Nanobody variants against a Parcubacteria cytidyltransferase-like protein

A tryptophan, set in a loop rich in arginine and lysine, marked the site on the target, a cytidyltransferase-like domain-containing protein from the Parcubacteria group. Other loops and parts of nearby helices and a strand completed the surface.

Target sequence: MKKVVVFGIFDGVHDGHRSLFKQAKEHGDELIVIVGRDSASLRWKNKKPRHSEETRRGLVSKEKGVDSAVLGDEEQSSYKVLEDINPDIICLGYDQNSLEKDIREWFLKTGSDTPLVHLKPYQPETNHNSLRK

Starting nanobody (VHH) sequence: EVQLVESGGGVVQPGGSLRLSCAASGFTFIIFSMSWVRQAPGKGPEWVSSIYSGDGETLYADSVKGRFTISRDNSKNTLYLQMNSLRPEDTALYYCAKESMYDGTPDYSSQGTLVTVSS

Predicted starting complex, target first:
């Protein structure tokens, strides 16, 4: 059984997030979503997510294609959650480059070499109006 | 290429108002949450406000609540910040940012427009 993980804050789930979940699920049998904690995820000291970490986890756990949602680590860059899950693949959203760098630094420290896969950007299908030239 | 071009900065007296605009191109504006950030001289960046994609909910730093209003016009790919009751401590370089879809960090920021509040 192939385990796939994705990371994110998911402060209100929308179609961009659902695209991420759908794409990630195509890479395995079980999709586990790692939802960032309030304390670990803030870029700005004075900005907090709209929803608590447990609320965000709960909302994500109900989404189509999501087999389970767990909270991320309390300590930044520790990646104990990855040791607990032991995923077969880590999927990254197309713009999660800083996360990728941080995970690869953790790989160097621990000797892990789990495949990292970048997923495609979400392109909305409201497409009566989105013809490409 | 992603572009964010802001305008509307200037010099204003305390208690005055300014409206900043941020014109976006090169990406699908409506699906990204957007934010305003400011940086006062000699200080680090400070988050000011965000407006979420989808539901359009707005969020404000405590220092600006009740005085500033963020909005967006998705048909014009434009983000706005209405700043009222300005104070000298609001003096800063203001810039807009496109937020990452998955982790809420800025993944592209504009150059900034200077707002100076002084008598």
């Amino acid at each position: 059984m192939k385990k796939v993980v994705v990371f994110g804050i998911f402060d209100g789930v929308h179609d961009g997030h659902r695209s991420l979940f759908k794409q990630a699920k195509e890479h395995g049998d079980e999709l586990i979503v790692i939802v960032g904690r309030d304390s670990a995820s803030l870029r700005w000291k004075n900005k907090k997510p709209r929803h608590s970490e447990e609320t965000r986890r709960g909302l994500v756990s109900k989404e189509k294609g999501v087999d389970s949602a767990v909270l991320g680590d309390e300590e930044q860059s520790s990646y104990k959650v990855l040791e607990d899950i032991n995923p077969d693949i880590i999927c990254l959203g197309y713009d999660q480059n800083s996360l990728e760098k941080d995970i690869r630094e953790w790989f160097l420290k621990t000797g892990s070499d789990t495949p990292l896969v970048h997923l495609k950007p979400y392109q909305p299908e409201t497409n009566h109006n989105s013809l490409r030239k | 290429e992603v572009q964010l071009v802001e305008s509307g900065g200037g010099v204003v007296q305390p208690g005055g108002s300014l409206r900043l605009s941020c014109a976006a191109s090169g990406f699908t504006f409506i699906i990204f949450s957007m934010s305003w950030v400011r940086q006062a001289p000699g200080k680090g960046p400070e988050w000011v406000s965000s407006i979420y994609s989808g539901d359009g909910e707005t969020l404000y730093a405590d220092s600006v609540k009740g005085r500033f209003t963020i909005s967006r016009d998705n048909s014009k790919n434009t983000l706005y910040l209405q700043m009222n009751s300005l104070r000298p401590e609001d003096t800063a370089l203001y810039y807009c940012a496109k937020e990452s879809m998955y982790d809420g960090t800025p993944d592209y920021s504009s150059q900034g427009t200077l707002v100076t509040v002084s008598s």

All structures and outcomes here came from prediction, and no affinity was measured. Numbering is sequential along each chain rather than by an antibody scheme, and residues belong to the binder unless assigned to the target. Each variant was built on and compared with the baseline, the best design up to that point, beginning with the starting nanobody.

E57R/M101Y replaced a glutamate salt-bridged to target R50 and a methionine that lay against target H14, G16 and Y122, its backbone hydrogen-bonded to target H17. In the model, the pair rendered the binder far less sticky toward the target. No reliable pose emerged. Repulsion between arginines or crowding by the tyrosine could have been responsible, but the two were not separated.

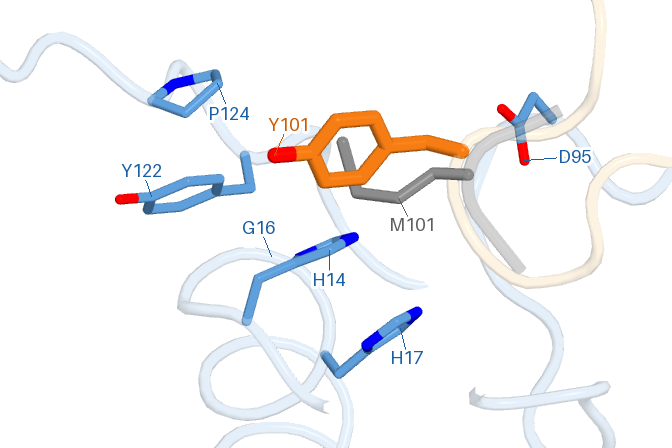
M101Y is shown with the old side chain in gray, the new one in orange, and target residues including H14, G16, H17 and Y122 in blue. Only one of the repeated predictions is pictured each time, with dashes for its possible hydrogen bonds; the description keeps to bonds found in a majority of the models.

E99W put a bulky indole in place of the carboxylate that paired with target K47. Predicted binding dropped. The complex could not be modelled with confidence, though a large neutral ring plausibly suited the lysine's surroundings less well than an acid.

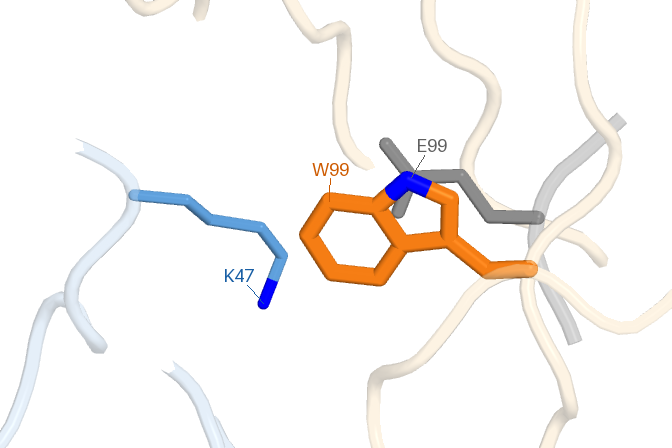
E99W is shown beside target K47.

Y102F removed the hydroxyl from a tyrosine nestled among target H17, L20 and G93 through Q96, with a main-chain hydrogen bond to target I9. According to the prediction, this variant bound worse than the baseline. Its placement was uncertain. The hydroxyl appeared to matter, although the contacts identified no partner for it.

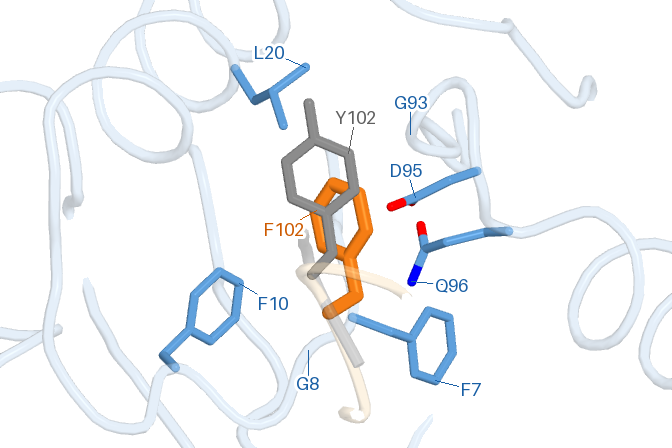
Y102F is shown among target residues including F7, L20, G93 and Q96.

Y102S exchanged the same enclosed tyrosine for a short side chain with a hydroxyl but no ring. Judged against the baseline, the variant's computed hold on the target was looser. No dependable structure resulted, but serine presumably left much of the pocket empty.

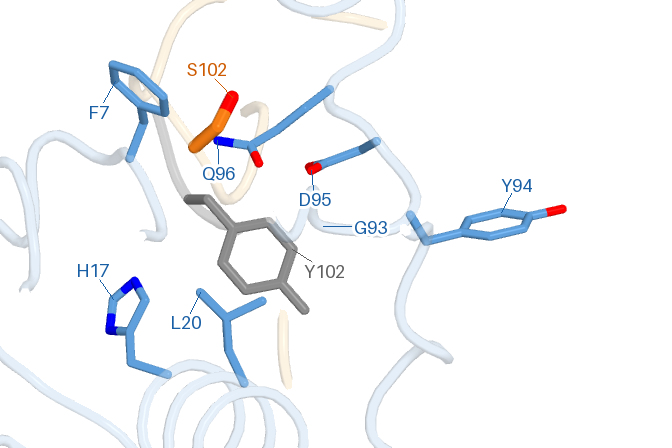
Y102S is shown among target residues including H17, L20, Y94 and D95.

F32L substituted a branched aliphatic group for a ring that rested on target Y94. Compared with the baseline, it produced looser predicted binding. The pose was unresolved, so a loss of aromatic packing remained only a possible explanation.

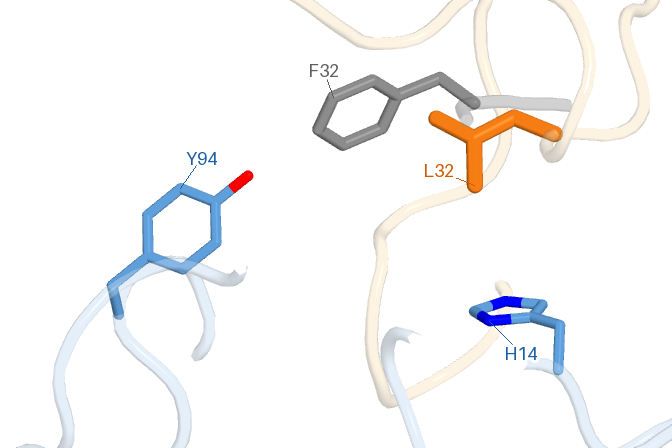
F32L is shown with target H14 and Y94.

T28A/S100T altered a threonine touching target P124 and a serine hydrogen-bonded to target D95. Together the mutations made the modelled binder stickier, and both entered the baseline. A28 had no consistent target contact, while T100 packed against target D95. Elsewhere, Y52 replaced S50 as a hydrogen-bond partner of target K47, D103 bonded to target Q96, and F32 and P45 lost their packing contacts. This comparison alone could credit neither mutation.

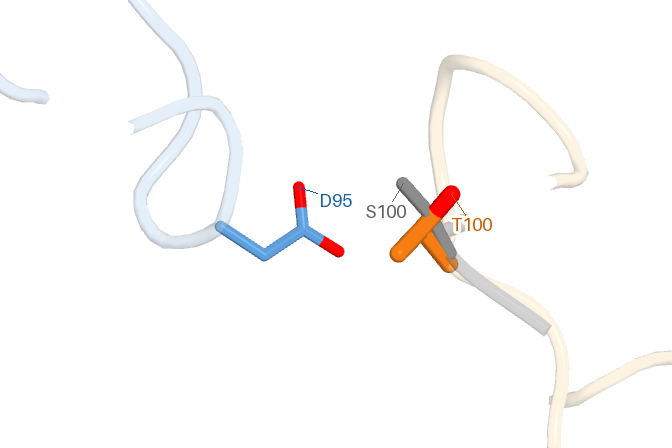
S100T is shown beside target D95.

T100S removed the methyl group from the residue lying against target D95, leaving A28 in place. Computed binding fell. S100 made no persistent target contact, although E99 paired with target K47. This isolated a benefit of threonine, whose branch may have added packing or steadied the binder's loop.

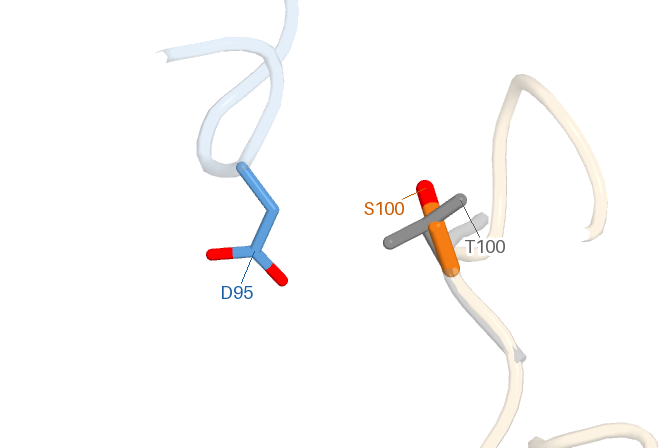
T100S is shown beside target D95.

Y52S shortened a tyrosine that hydrogen-bonded to target K47 and leaned on target R50. The variant was predicted to bind far worse than the baseline. S52 only grazed target R50, and new contacts from P45 and Y108 to target W44 did not compensate. Serine probably lacked the reach and flat surface needed to cover the arginine.

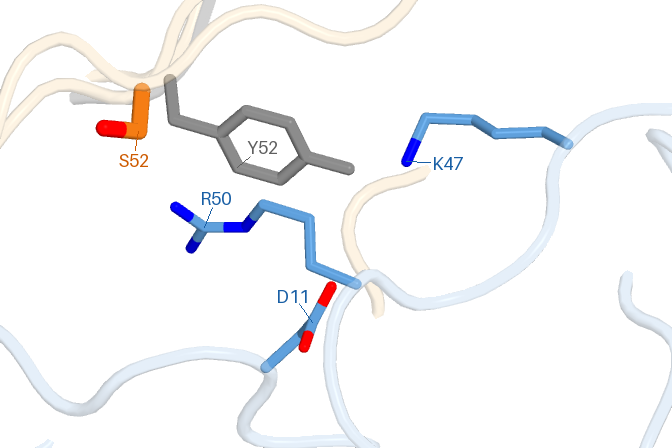
Y52S is shown with target D11, K47 and R50.

I31Y introduced an aromatic ring where isoleucine met target Y122 and P124. The predicted hold was neither appreciably firmer nor looser, and I31 was retained. Y31 touched the same target residues, suggesting that its extra bulk added little useful packing.

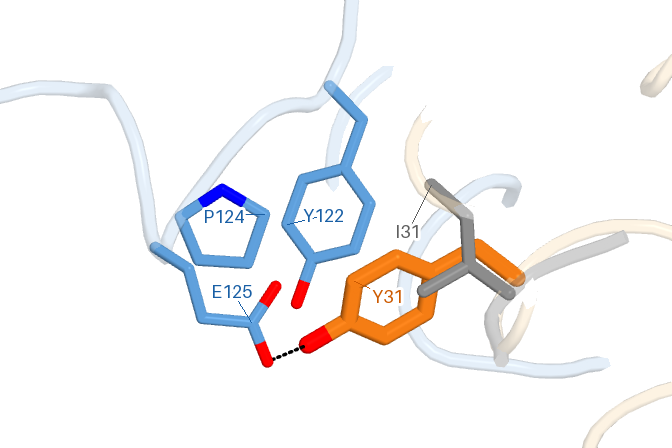
I31Y is shown with target Y122, P124 and E125.

M101N placed a short amide where the baseline methionine touched target G16 and made backbone hydrogen bonds to target H17 and D95. The mutation produced much looser computed binding. No trustworthy pose was obtained. Asparagine may have been too short and polar to seat this part of the loop.

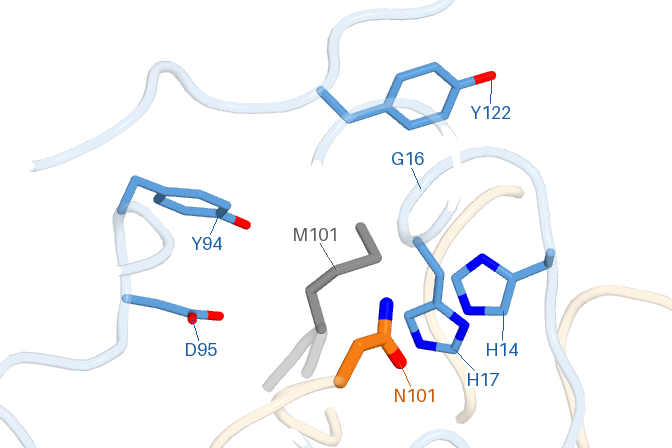
M101N is shown laid onto the baseline pose, near target residues including H14, G16, H17 and D95.

M101Q/P106I changed that methionine together with a proline resting on target R43 and W44. The pair left the binder less sticky in the prediction. The pose shifted: Q101 lay against target Y94 and Y122 and hydrogen-bonded to the latter's backbone, while its own backbone bonded to target H14 and Y94. I106 found no stable partner, and V37 and W47 came away from target W44. The polar glutamine may have redirected the loop, but this variant alone could not apportion the loss.

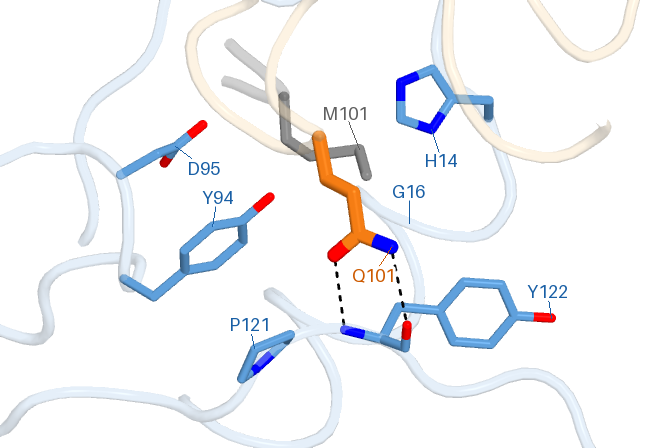
M101Q is shown with target residues including H14, Y94 and Y122.

I31L moved the branch point of the side chain adjoining target Y122 and P124. Modelled binding stayed about level, and the baseline was unchanged. L31 kept only the contact with target Y122, again suggesting a tolerant position.

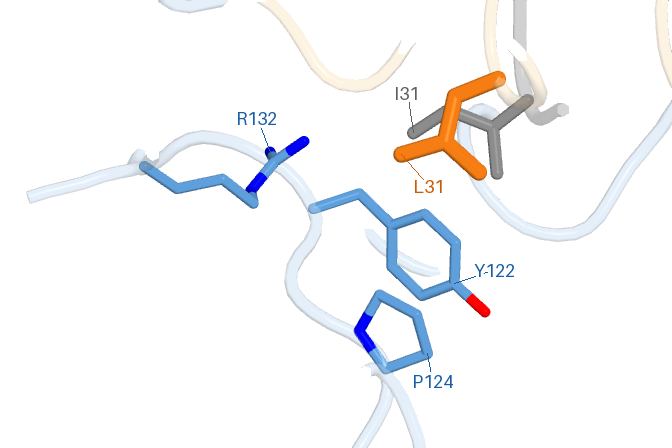
I31L is shown with target Y122, P124 and R132.

P106I, on its own, replaced the proline next to target R43 and W44. According to the prediction, the variant bound better than the baseline, and the mutation was carried forward. I106 packed against target W44, as did P45, while D103 added packing against target Q96. A branched hydrophobic side chain, or release from proline's backbone constraint, may have improved the fit around the indole. The earlier loss with M101Q/P106I therefore pointed to glutamine, alone or in that combination.

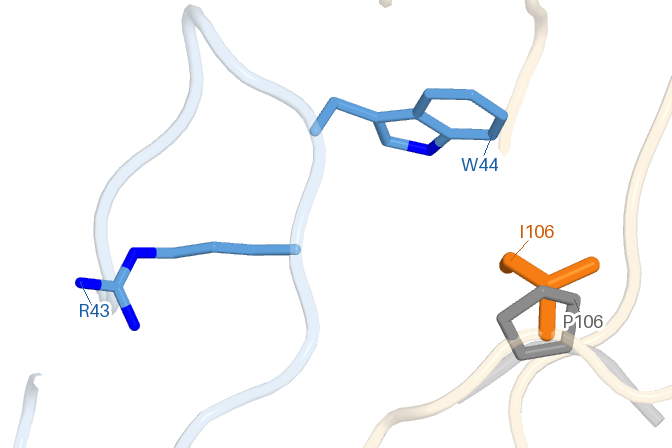
P106I is shown with target R43 and W44.

E57Q/M101H neutralized the glutamate paired with target R50 and put an imidazole where methionine met target H14 and G16. Against the baseline, the expected hold was far looser. The binder could not be placed reliably. Neither mutation was isolated, although a poorly fitting histidine would agree with the other variants lacking M101.

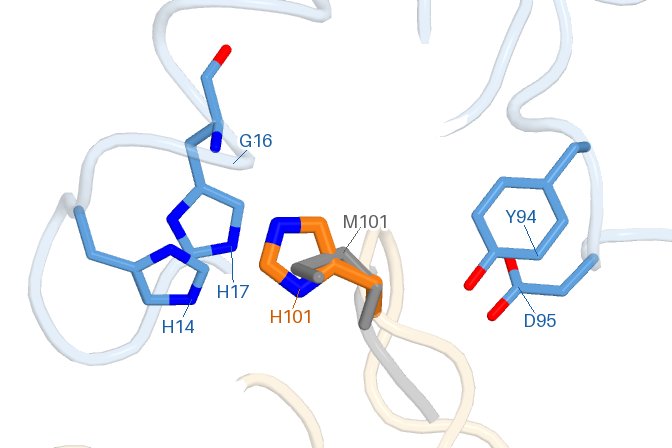
M101H is shown with target H14, G16, H17, Y94 and D95.

T100S, now in the baseline carrying I106, again trimmed the threonine lying against target D95. It produced much weaker predicted binding. S100 hydrogen-bonded to target D95, but D103 lost both its hydrogen bond and its packing with target Q96. Threonine may thus have supported the loop's shape in a way that serine's polar contact could not replace.

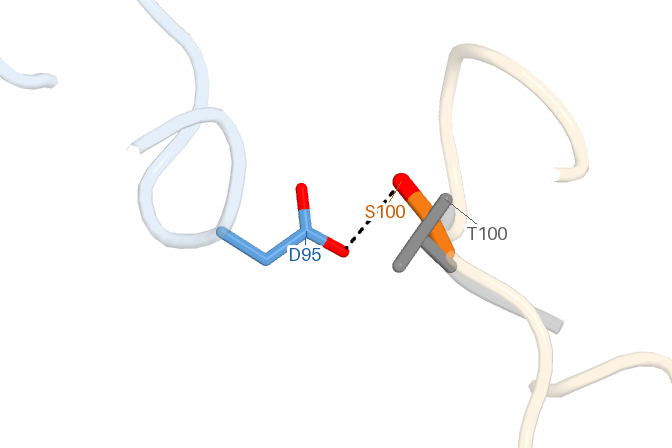
T100S is shown next to target D95.

D103P replaced the aspartate that touched and hydrogen-bonded to target Q96. The mutation rendered the modelled binder far less sticky. No convincing pose was found. Proline lacks a polar side chain and restricts the backbone, so it may have both removed the bond and disturbed neighboring Y102.

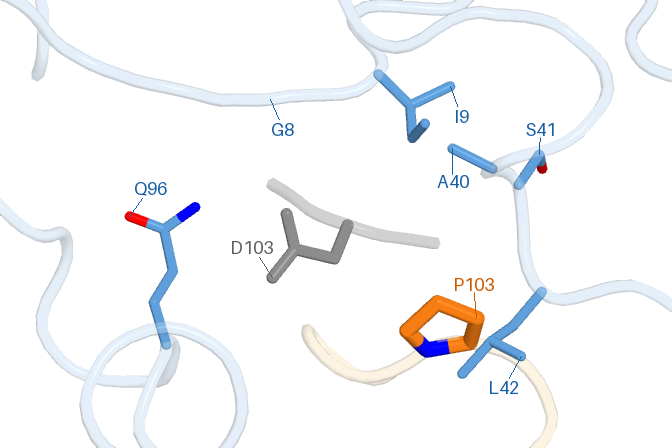
D103P is shown laid onto the baseline pose, near target residues including I9, L42 and Q96.

E57Y exchanged the glutamate that lay along target R50, and formed a salt bridge with it, for an aromatic residue. Predicted binding rose, and the mutation was kept. Y57 packed against target R50, which retained its salt bridge to D55. Y52 moved its hydrogen bond from target K47 to target D11, and E99 paired with the lysine. The arginine may have gained more from a ring, perhaps through a cation–π interaction, than from another acid.

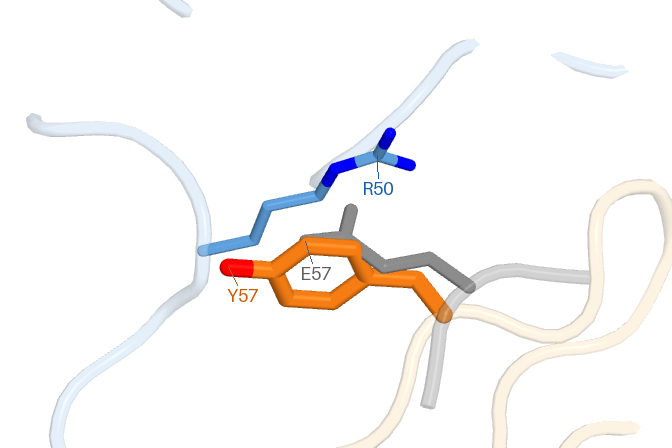
E57Y is shown beside target R50.

The best design overall carried T28A/E57Y/S100T/P106I. It had a confidently modelled interface and was predicted to bind far better than the starting nanobody.

Final sequence: EVQLVESGGGVVQPGGSLRLSCAASGFAFIIFSMSWVRQAPGKGPEWVSSIYSGDGYTLYADSVKGRFTISRDNSKNTLYLQMNSLRPEDTALYYCAKETMYDGTIDYSSQGTLVTVSS

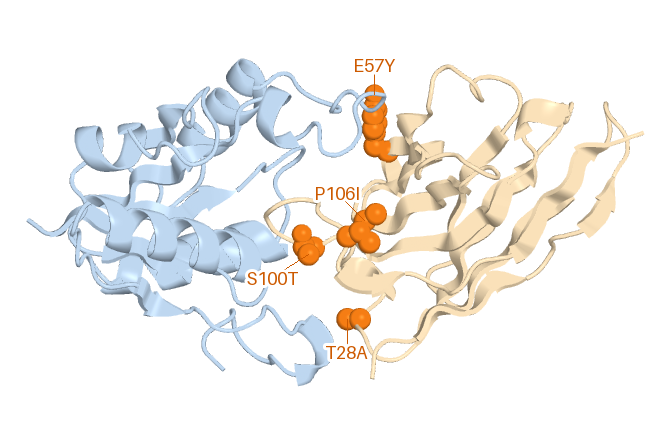
The final complex is shown with the target in pale blue, the binder in pale orange, and side chains that differ from the start as orange spheres.

Taken together, the predictions favored a binder centered on positions 100 to 103: threonine against target D95, flexible nonpolar methionine beside target H14 and G16, tyrosine with both ring and hydroxyl in the pocket around target H17 and L20, and aspartate at target Q96. Target W44 was best served by a hydrophobic cluster of I106, V37, P45 and W47. The basic residues nearby favored a mix of rings and acids, with Y52, Y57 and D55 around target R50 and E99 opposite target K47.

Position 31 accepted each of the sizeable hydrophobic residues tried, whereas position 32 favored phenylalanine over leucine in the starting design. The predictions argued against serine at 52, 100 or 102, phenylalanine at 102, tryptophan at 99 and proline at 103. Every variant that replaced M101 also had weaker predicted binding, although only asparagine was tested alone.